Substitutions in an antibody Fv modelled against toluene monooxygenase

The target was a bacterial toluene monooxygenase, represented by a single chain that may be only one domain of it.

Target sequence: MNPIENAGFTHVGPVLESSETARGIVRAIQSLNPEVEIYDHGAYLRVLAPQRCVVTRIAIERTLGRTFHLPSDLECVMPSFKGQFFVNESEARWTAGNT

Starting Fv: VH: QVQLVQSGAEVKETGESLNISCKVSGNSTTHYVISWVRQMPGNGLEWMGRIHVRKSKTNYRPSFQGHVTISADKSTSTAYLQWRSLKASDTAMYYCARELLEGGGGGGSNEEARIWGQGTMVTVSS VL: EIVMTQSPLTLPVTPGAPASISCRSSQSFLNNNKNLLLDWYLQKPGQSPQLLIYLTSERYSGVPDRFSGSGSGTDFTLKISRVEAEDVGVYYCMQDNYYMDFGQGTRLEIK

Modelled complex:
């Protein structure tokens, strides 16, 4: 078992460089994750949700009003994250629990 | 191994200018944020402001806005804290701290800790 | 800006005894009446600050399990179940939500 990894992760989500694109991603995350907290540190935004954070390509495109490609366009603005990260062409997820 | 190495102690007189530095070594990227934190003698920690090195974007605590300038040189991975005219009340220990913003999405870091420099003591006599 | 108020400011403790430090913020937190982005730092004599607890209750790597953090809203607590000589120093709570706002510090002393 992985006691150190399990002990550290109750809240999860991306760290995003501040930009118009990042703010659109945050709005999409907020629409899909009702308990998410957003912290604005000036140059970057920190997103934290309990246990699970999810965002879909469609939700992001809806908030940006333009095409958005997962994973590449997300990775351009996400220098780091907390949790177990999974992404495909349709959605990105950050989860707690190291399994 | 990432380290923050600050410039050496300074002894100055009021009215002089000063530029102290914080070099980030062990990095291959300009993708990081540097904060400056003041600790006056016998007092606690006071955050002064931060800079995103790649974008040169700063935000300051309002009480320090206009009193100091935070800047960075991404080609040397060095952040700076600058005074145009020192006051005796600028006597303090100054720390820099880096937040890790390296990597792209799939290979990101779960590390949230700030890495701190060793501090630069600035003494300003009248 | 948020004012972080720590209590007590000086905490003399007998070795082996428990200790508790409180931190109160001047504002309720945004988003869902919670703000979990609350850190605790220890500054040992002559050293730079070092992280103990982040996200209110998560211990940083290598921090002994005698340290624990809790809280929500405006009230946060750091507890040390059994104080050891190496725990001497000044403890700071800190909240980073546009500004990094530190508490004034709590000096832990062995009596």

Numbering is sequential along each chain. Binder residues carry HC (heavy chain) or LC (light chain), and unprefixed residues belong to the target. The starting site spanned several strands and adjoining loops, with the HC meeting E17, Y44, R46 and P79, and the LC meeting H11, K82 and the stretch from Y39 to G42. All structures and binding outcomes here were computed, and none came from an assay. Each variant was built on and compared with the incumbent, the best design up to that point.

Variant 1. HC G108W was paired with LC L37V. The CDR-H3 glycine had only grazed F81, while the CDR-L1 leucine had packed against Y39 and R46. The pair was predicted to impair binding, and the starting design remained the incumbent. No reliable pose emerged. Tryptophan may have crowded the loop, or valine may have been too short to reach the leucine's partners.

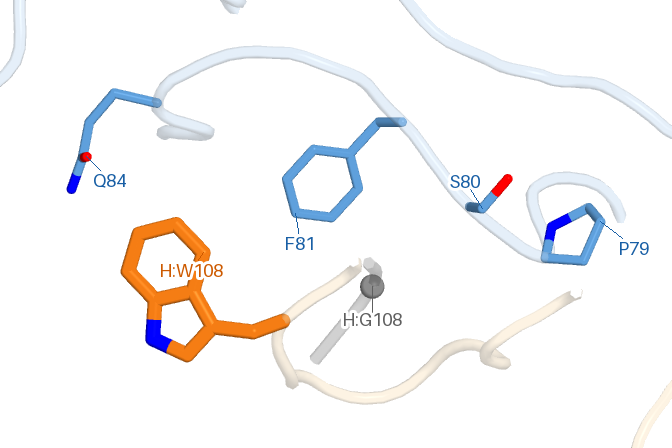
HC G108W laid onto the earlier pose near P79, S80, F81 and Q84, with the old side chain gray, the new one orange and target residues blue. Only one of the repeated predictions is pictured each time, with dashes for its possible hydrogen bonds; a bond that most other predictions lack is treated as absent in the text.

Variant 2. The substitutions were HC H31N, LC N33K and LC T56V. The CDR-H1 histidine had hydrogen-bonded to E17 and rested on P79; neither LC residue had made steady contact. This set was predicted to improve binding and became the incumbent. HC N31 kept the bond to E17, LC K33 brushed E37, and LC V56 stayed clear. Elsewhere, HC K57 settled on A43, the LC K34 backbone bonded to E37, and LC L36 packed on Y39. A lysine near acidic E37 may have helped seat CDR-L1, though no substitution was isolated.

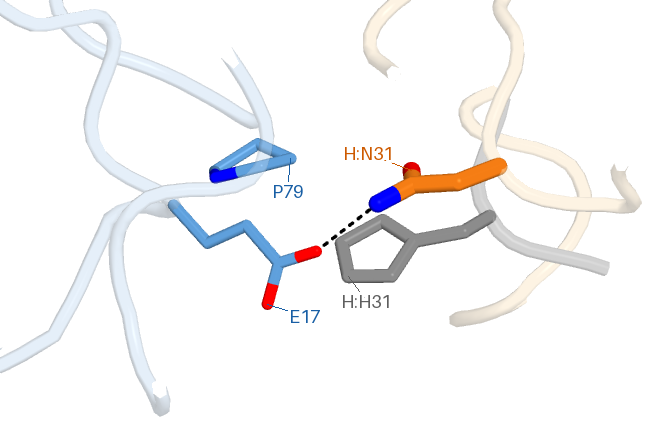
HC H31N beside target E17 and P79.

Variant 3. LC L36I, LC N97L and LC Y98K were made together. LC L36 had lain against H11, E37, Y39 and L48, with its backbone bonded to Y39. In CDR-L3, LC N97 had touched Y39, and LC Y98 had covered D40 and G42 while pairing backbones with D40. The combination was expected to hurt badly and was dropped. The complex could not be modelled with confidence, so contacts offered no explanation. Isoleucine branches closer to the backbone than leucine and may have fitted that surface poorly.

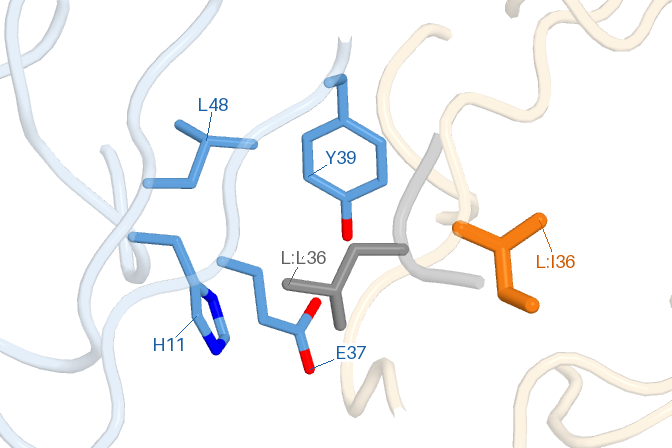
LC L36I with target H11, E37, Y39 and L48.

Variant 4. This variant combined HC K57W, HC E99Y, HC G106D and LC L36F. HC K57 had packed on A43, HC E99 had held Y44 by a hydrogen bond and R46 by a salt bridge, HC G106 had skimmed F9, and LC L36 sat as before. Binding was predicted to be severely impaired, and the incumbent stood. There was no trustworthy pose. Losing the carboxylate opposite R46 was a plausible cost, as was fitting aromatic rings into occupied positions.

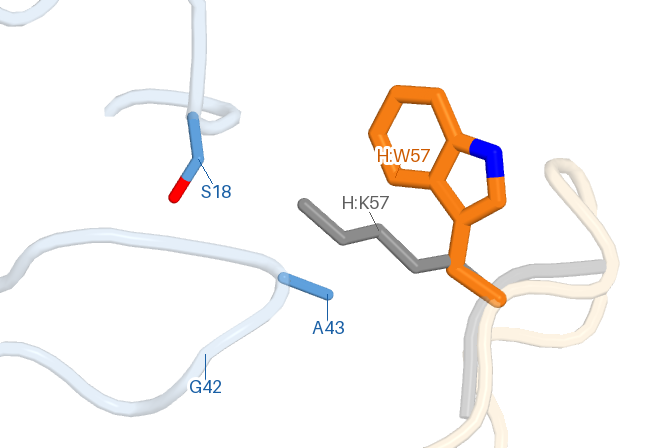
HC K57W laid onto the earlier pose near target S18, G42 and A43.

Variant 5. HC H52L came with LC Y98R. The CDR-H2 histidine had rested on A43, and the tyrosine on D40 and G42. The pair was predicted to improve binding greatly, and both were carried forward. HC L52 still packed on A43, while LC R98 formed a salt bridge with D40 and kept the contact with G42. LC L36 and LC N97 stopped packing on Y39. The new charge pair seemed the likeliest source of the gain, although leucine may also have suited the nonpolar A43.

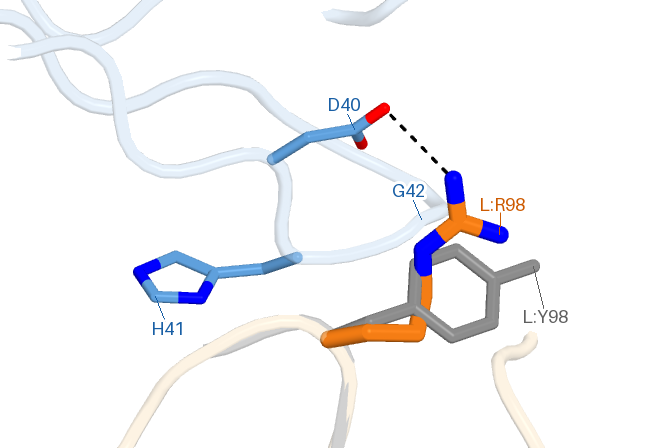
LC Y98R beside target D40, H41 and G42.

Variant 6. HC N59Q, LC N32F and LC L37M were introduced. HC N59 had scarcely reached H41, LC N32 had packed on Y39, and LC L37 on Y39, R46 and L48. Together they were expected to hurt considerably and were not kept. In a shifted pose, HC Q59 gained contacts with G42 and A43, but LC F32 touched nothing steadily and LC M37 retained only Y39. LC K34 lost its bond to E37, and HC K55 its salt bridge with E17. A loosened CDR-L1 probably outweighed what the glutamine added.

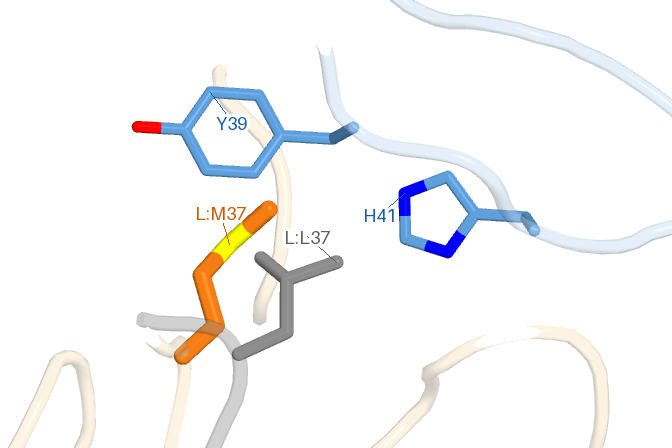
LC L37M near target Y39 and H41, with the old binder laid onto the new pose.

Variant 7. The changes were LC N35S, LC L36Q and LC R98L. LC N35 had lightly touched E37 and Y39, LC L36 had packed on H11, E37 and L48, and LC R98 had paired with D40. The prediction was a large impairment of binding, leaving the incumbent in place. LC S35 only brushed Y39, LC Q36 lost L48, and LC L98 kept just a backbone bond to D40. The salt bridge from HC R54 to E17 also disappeared. Placing a polar group by L48 and a nonpolar one by D40 likely mismatched both sites.

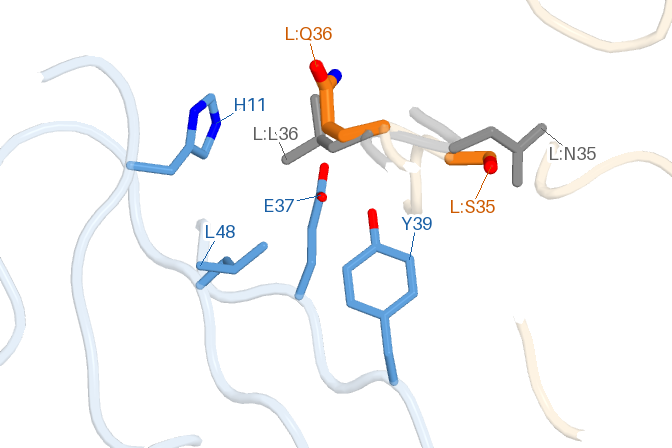
LC L36Q and LC N35S with target H11, E37, Y39 and L48.

Variant 8. HC G105S and HC S109L were combined with LC L36S and LC N97Q. HC G105 had paired backbones with G83, HC S109 had been free of steady contact, LC L36 sat as before, and the LC N97 backbone had bonded to H41. The set was expected to hurt substantially and was discarded. HC S105 lost the G83 pairing, and HC L109 found no partner. LC Q97 kept H41 and added Y39. LC S36 hydrogen-bonded to E37 and Y39 but gave up the leucine's packing, and LC L37 left R46. The added polar bonds apparently could not replace the nonpolar cover and backbone pairing.

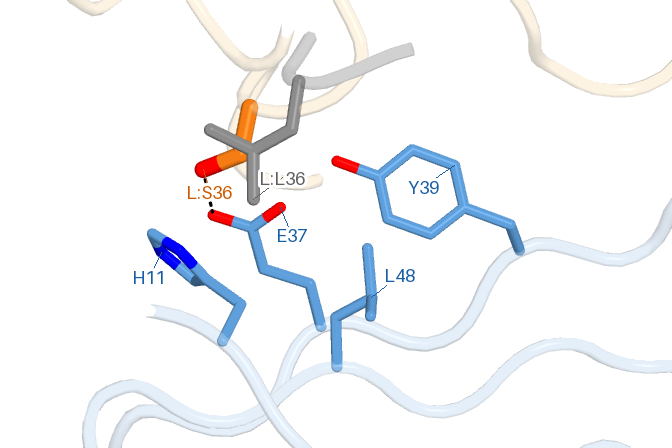
LC L36S with target H11, E37, Y39 and L48.

Variant 9. This variant carried HC T29S, HC G106F, HC S109T and LC N31D. Of the old residues, only HC G106 had reached the target, glancing off F9. The set was predicted to improve binding and replaced the incumbent. HC F106 packed against F9, G83, Q84, A96 and G97, while the other new residues made no steady contact. LC K33 gained a bond to the I38 backbone and LC L36 reached I4, though HC K55 lost its salt bridge with E17. The ring probably helped by covering a patch that glycine had left bare, but it was not tested alone.

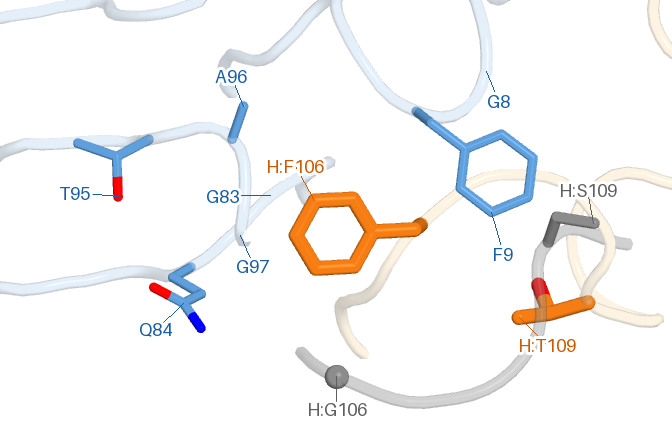
HC G106F and HC S109T near target F9, G83, Q84, A96 and G97, with the old binder laid onto the new pose.

Variant 10. HC R50W, HC G105F, HC F106N and LC L37V were made at once. HC R50 had leaned on H41, HC G105 had paired backbones with F81 and G83, HC F106 had covered the F9 patch, and LC L37 had packed on Y39 and R46. These changes were predicted to impair binding heavily, and none was retained. No dependable pose was found. Moving the ring back one position may have both uncovered the patch and disrupted the glycine's backbone pairing.

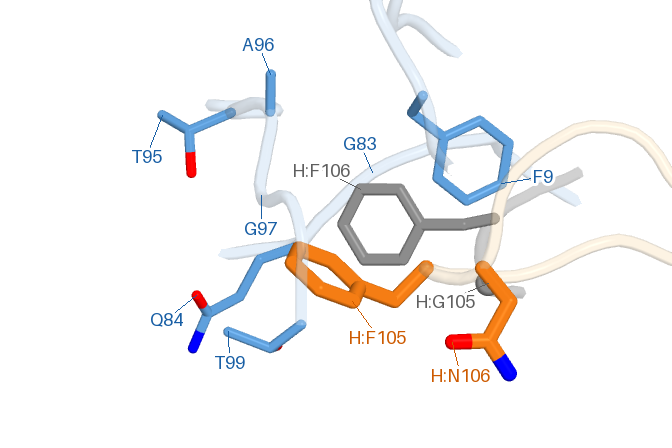
HC F106N and HC G105F with target F9, G83, Q84, A96 and G97.

Variant 11. HC R54T accompanied LC N97R. The CDR-H2 arginine had formed a salt bridge with E17, and the asparagine's backbone had bonded to H41. The pair was expected to hurt sharply, so the incumbent held. The pose moved, HC T54 made no steady contact, and HC L52 came off E17 and A43. LC R97 kept the H41 bond and added packing on Y39. HC K55 picked up a salt bridge with E17, but that seemingly did not make up for the lost arginine.

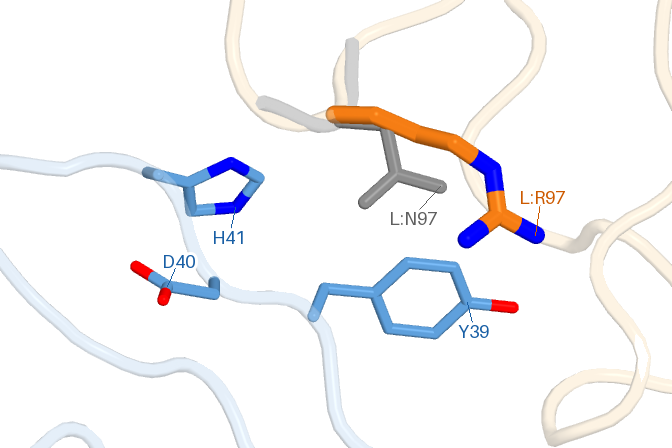
LC N97R beside target Y39, D40 and H41.

Variant 12. The substitutions were LC D31N, LC K33N, LC L36I and LC N97T. LC D31 had lacked steady contact, LC K33 had engaged E37 and the I38 backbone, LC L36 had packed on I4, H11, Y39 and L48, and LC N97 had bonded to H41. Predicted binding was greatly impaired, and the variant was set aside. LC N31 stayed clear, while LC N33 and LC T97 preserved their predecessors' contacts. LC I36, however, lost steady contact altogether, and the shifted pose broke the salt bridge from HC R54 to E17. As in variant 3, isoleucine looked a poor stand-in for this leucine.

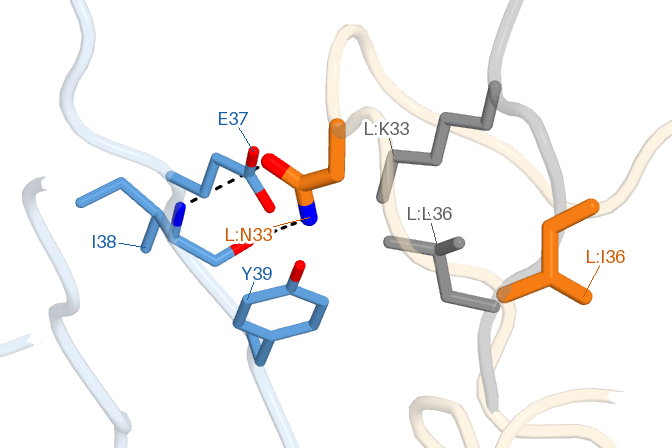
LC L36I and LC K33N near target E37, I38 and Y39, with the old binder laid onto the new pose.

Variant 13. HC R54N and HC F106Y were joined by LC N32A and LC L36A. HC R54 had paired with E17, HC F106 had covered the F9 patch, LC N32 had grazed E37, and LC L36 had spanned I4, H11, Y39 and L48. This combination was expected to hurt markedly and was not adopted. The binder shifted, leaving HC N54 just brushing P79, HC Y106 on L48, and both alanines without steady contact. With several anchors changed together, the tyrosine's hydroxyl could not be singled out for blame.

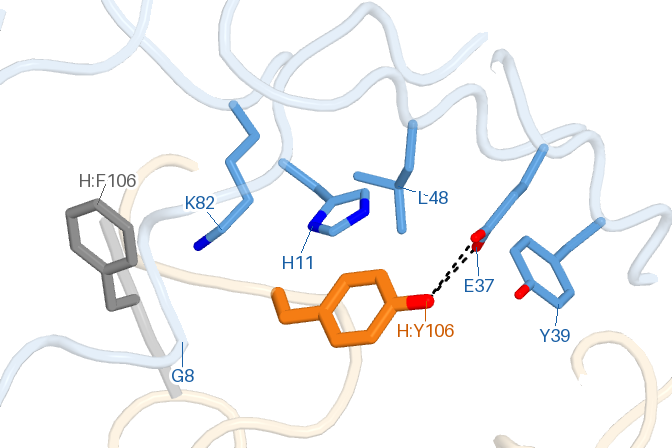
HC F106Y near target G8, H11, Y39, L48 and K82, with the old binder laid onto the new pose.

Variant 14. HC G104T and HC F106L both lay in CDR-H3, where the glycine had skimmed F81 and the phenylalanine had covered the F9 patch. They were predicted to impair binding strongly, and the incumbent remained. HC T104 still only skimmed F81, and HC L106 barely reached Q84. HC G103 lost its backbone pairing with F81, and LC L36 came off I4 and Y39. Leucine probably lacked the ring's reach and flat face, and threonine may have constrained the loop.

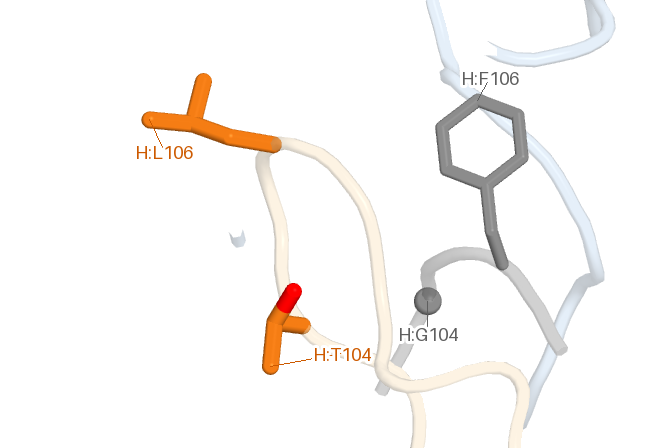
HC F106L and HC G104T, with the old binder laid onto the new pose.

Variant 15. HC K57N was combined with LC R98K. The lysine had bonded to the S18 backbone and packed on A43; the arginine had held D40 by a salt bridge and a backbone bond while resting on G42. The pair was expected to hurt and was not kept. HC N57 preserved the lysine's contacts and added a bond to the A43 backbone, but LC K98 retained only G42. Positive charge alone thus seemed insufficient, perhaps because arginine's longer reach and forked tip suited D40 better.

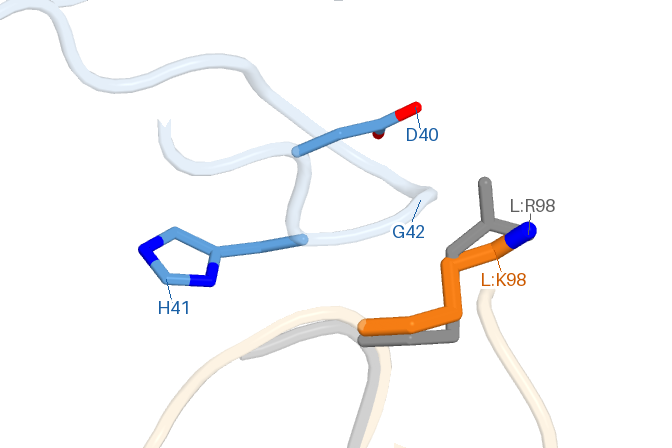
LC R98K beside target D40, H41 and G42.

The best design overall was variant 9, which had a confidently modelled interface and was predicted to bind far better than the start. It carried HC T29S, H31N, H52L, G106F and S109T, and LC N31D, N33K, T56V and Y98R.

Final Fv: VH: QVQLVQSGAEVKETGESLNISCKVSGNSSTNYVISWVRQMPGNGLEWMGRILVRKSKTNYRPSFQGHVTISADKSTSTAYLQWRSLKASDTAMYYCARELLEGGGFGGTNEEARIWGQGTMVTVSS VL: EIVMTQSPLTLPVTPGAPASISCRSSQSFLDNKKNLLLDWYLQKPGQSPQLLIYLVSERYSGVPDRFSGSGSGTDFTLKISRVEAEDVGVYYCMQDNRYMDFGQGTRLEIK

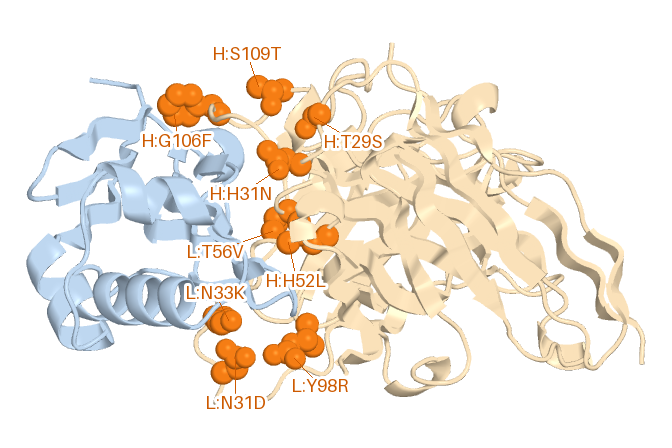
The final complex, with the target pale blue, the binder pale orange and the side chains that differ from the start as orange spheres.

Although substitutions were never tested singly, the predictions favored a consistent pattern for this target. Its charged residues were best met by arginine at LC 98 for D40, arginine at HC 54 for E17, and glutamate at HC 99 for R46 and Y44. Its broader surfaces favored phenylalanine at HC 106 over the F9 patch, leucine at LC 36 against I4, H11, Y39 and L48, and leucine at LC 37 against Y39 and R46. Glycines at HC 103 and HC 105 paired CDR-H3 with the target backbone at P79, F81 and G83. The predictions argued against replacing either CDR-L1 leucine, even conservatively, swapping the arginines for shorter side chains, removing the phenylalanine, or adding bulk to the glycines flanking it.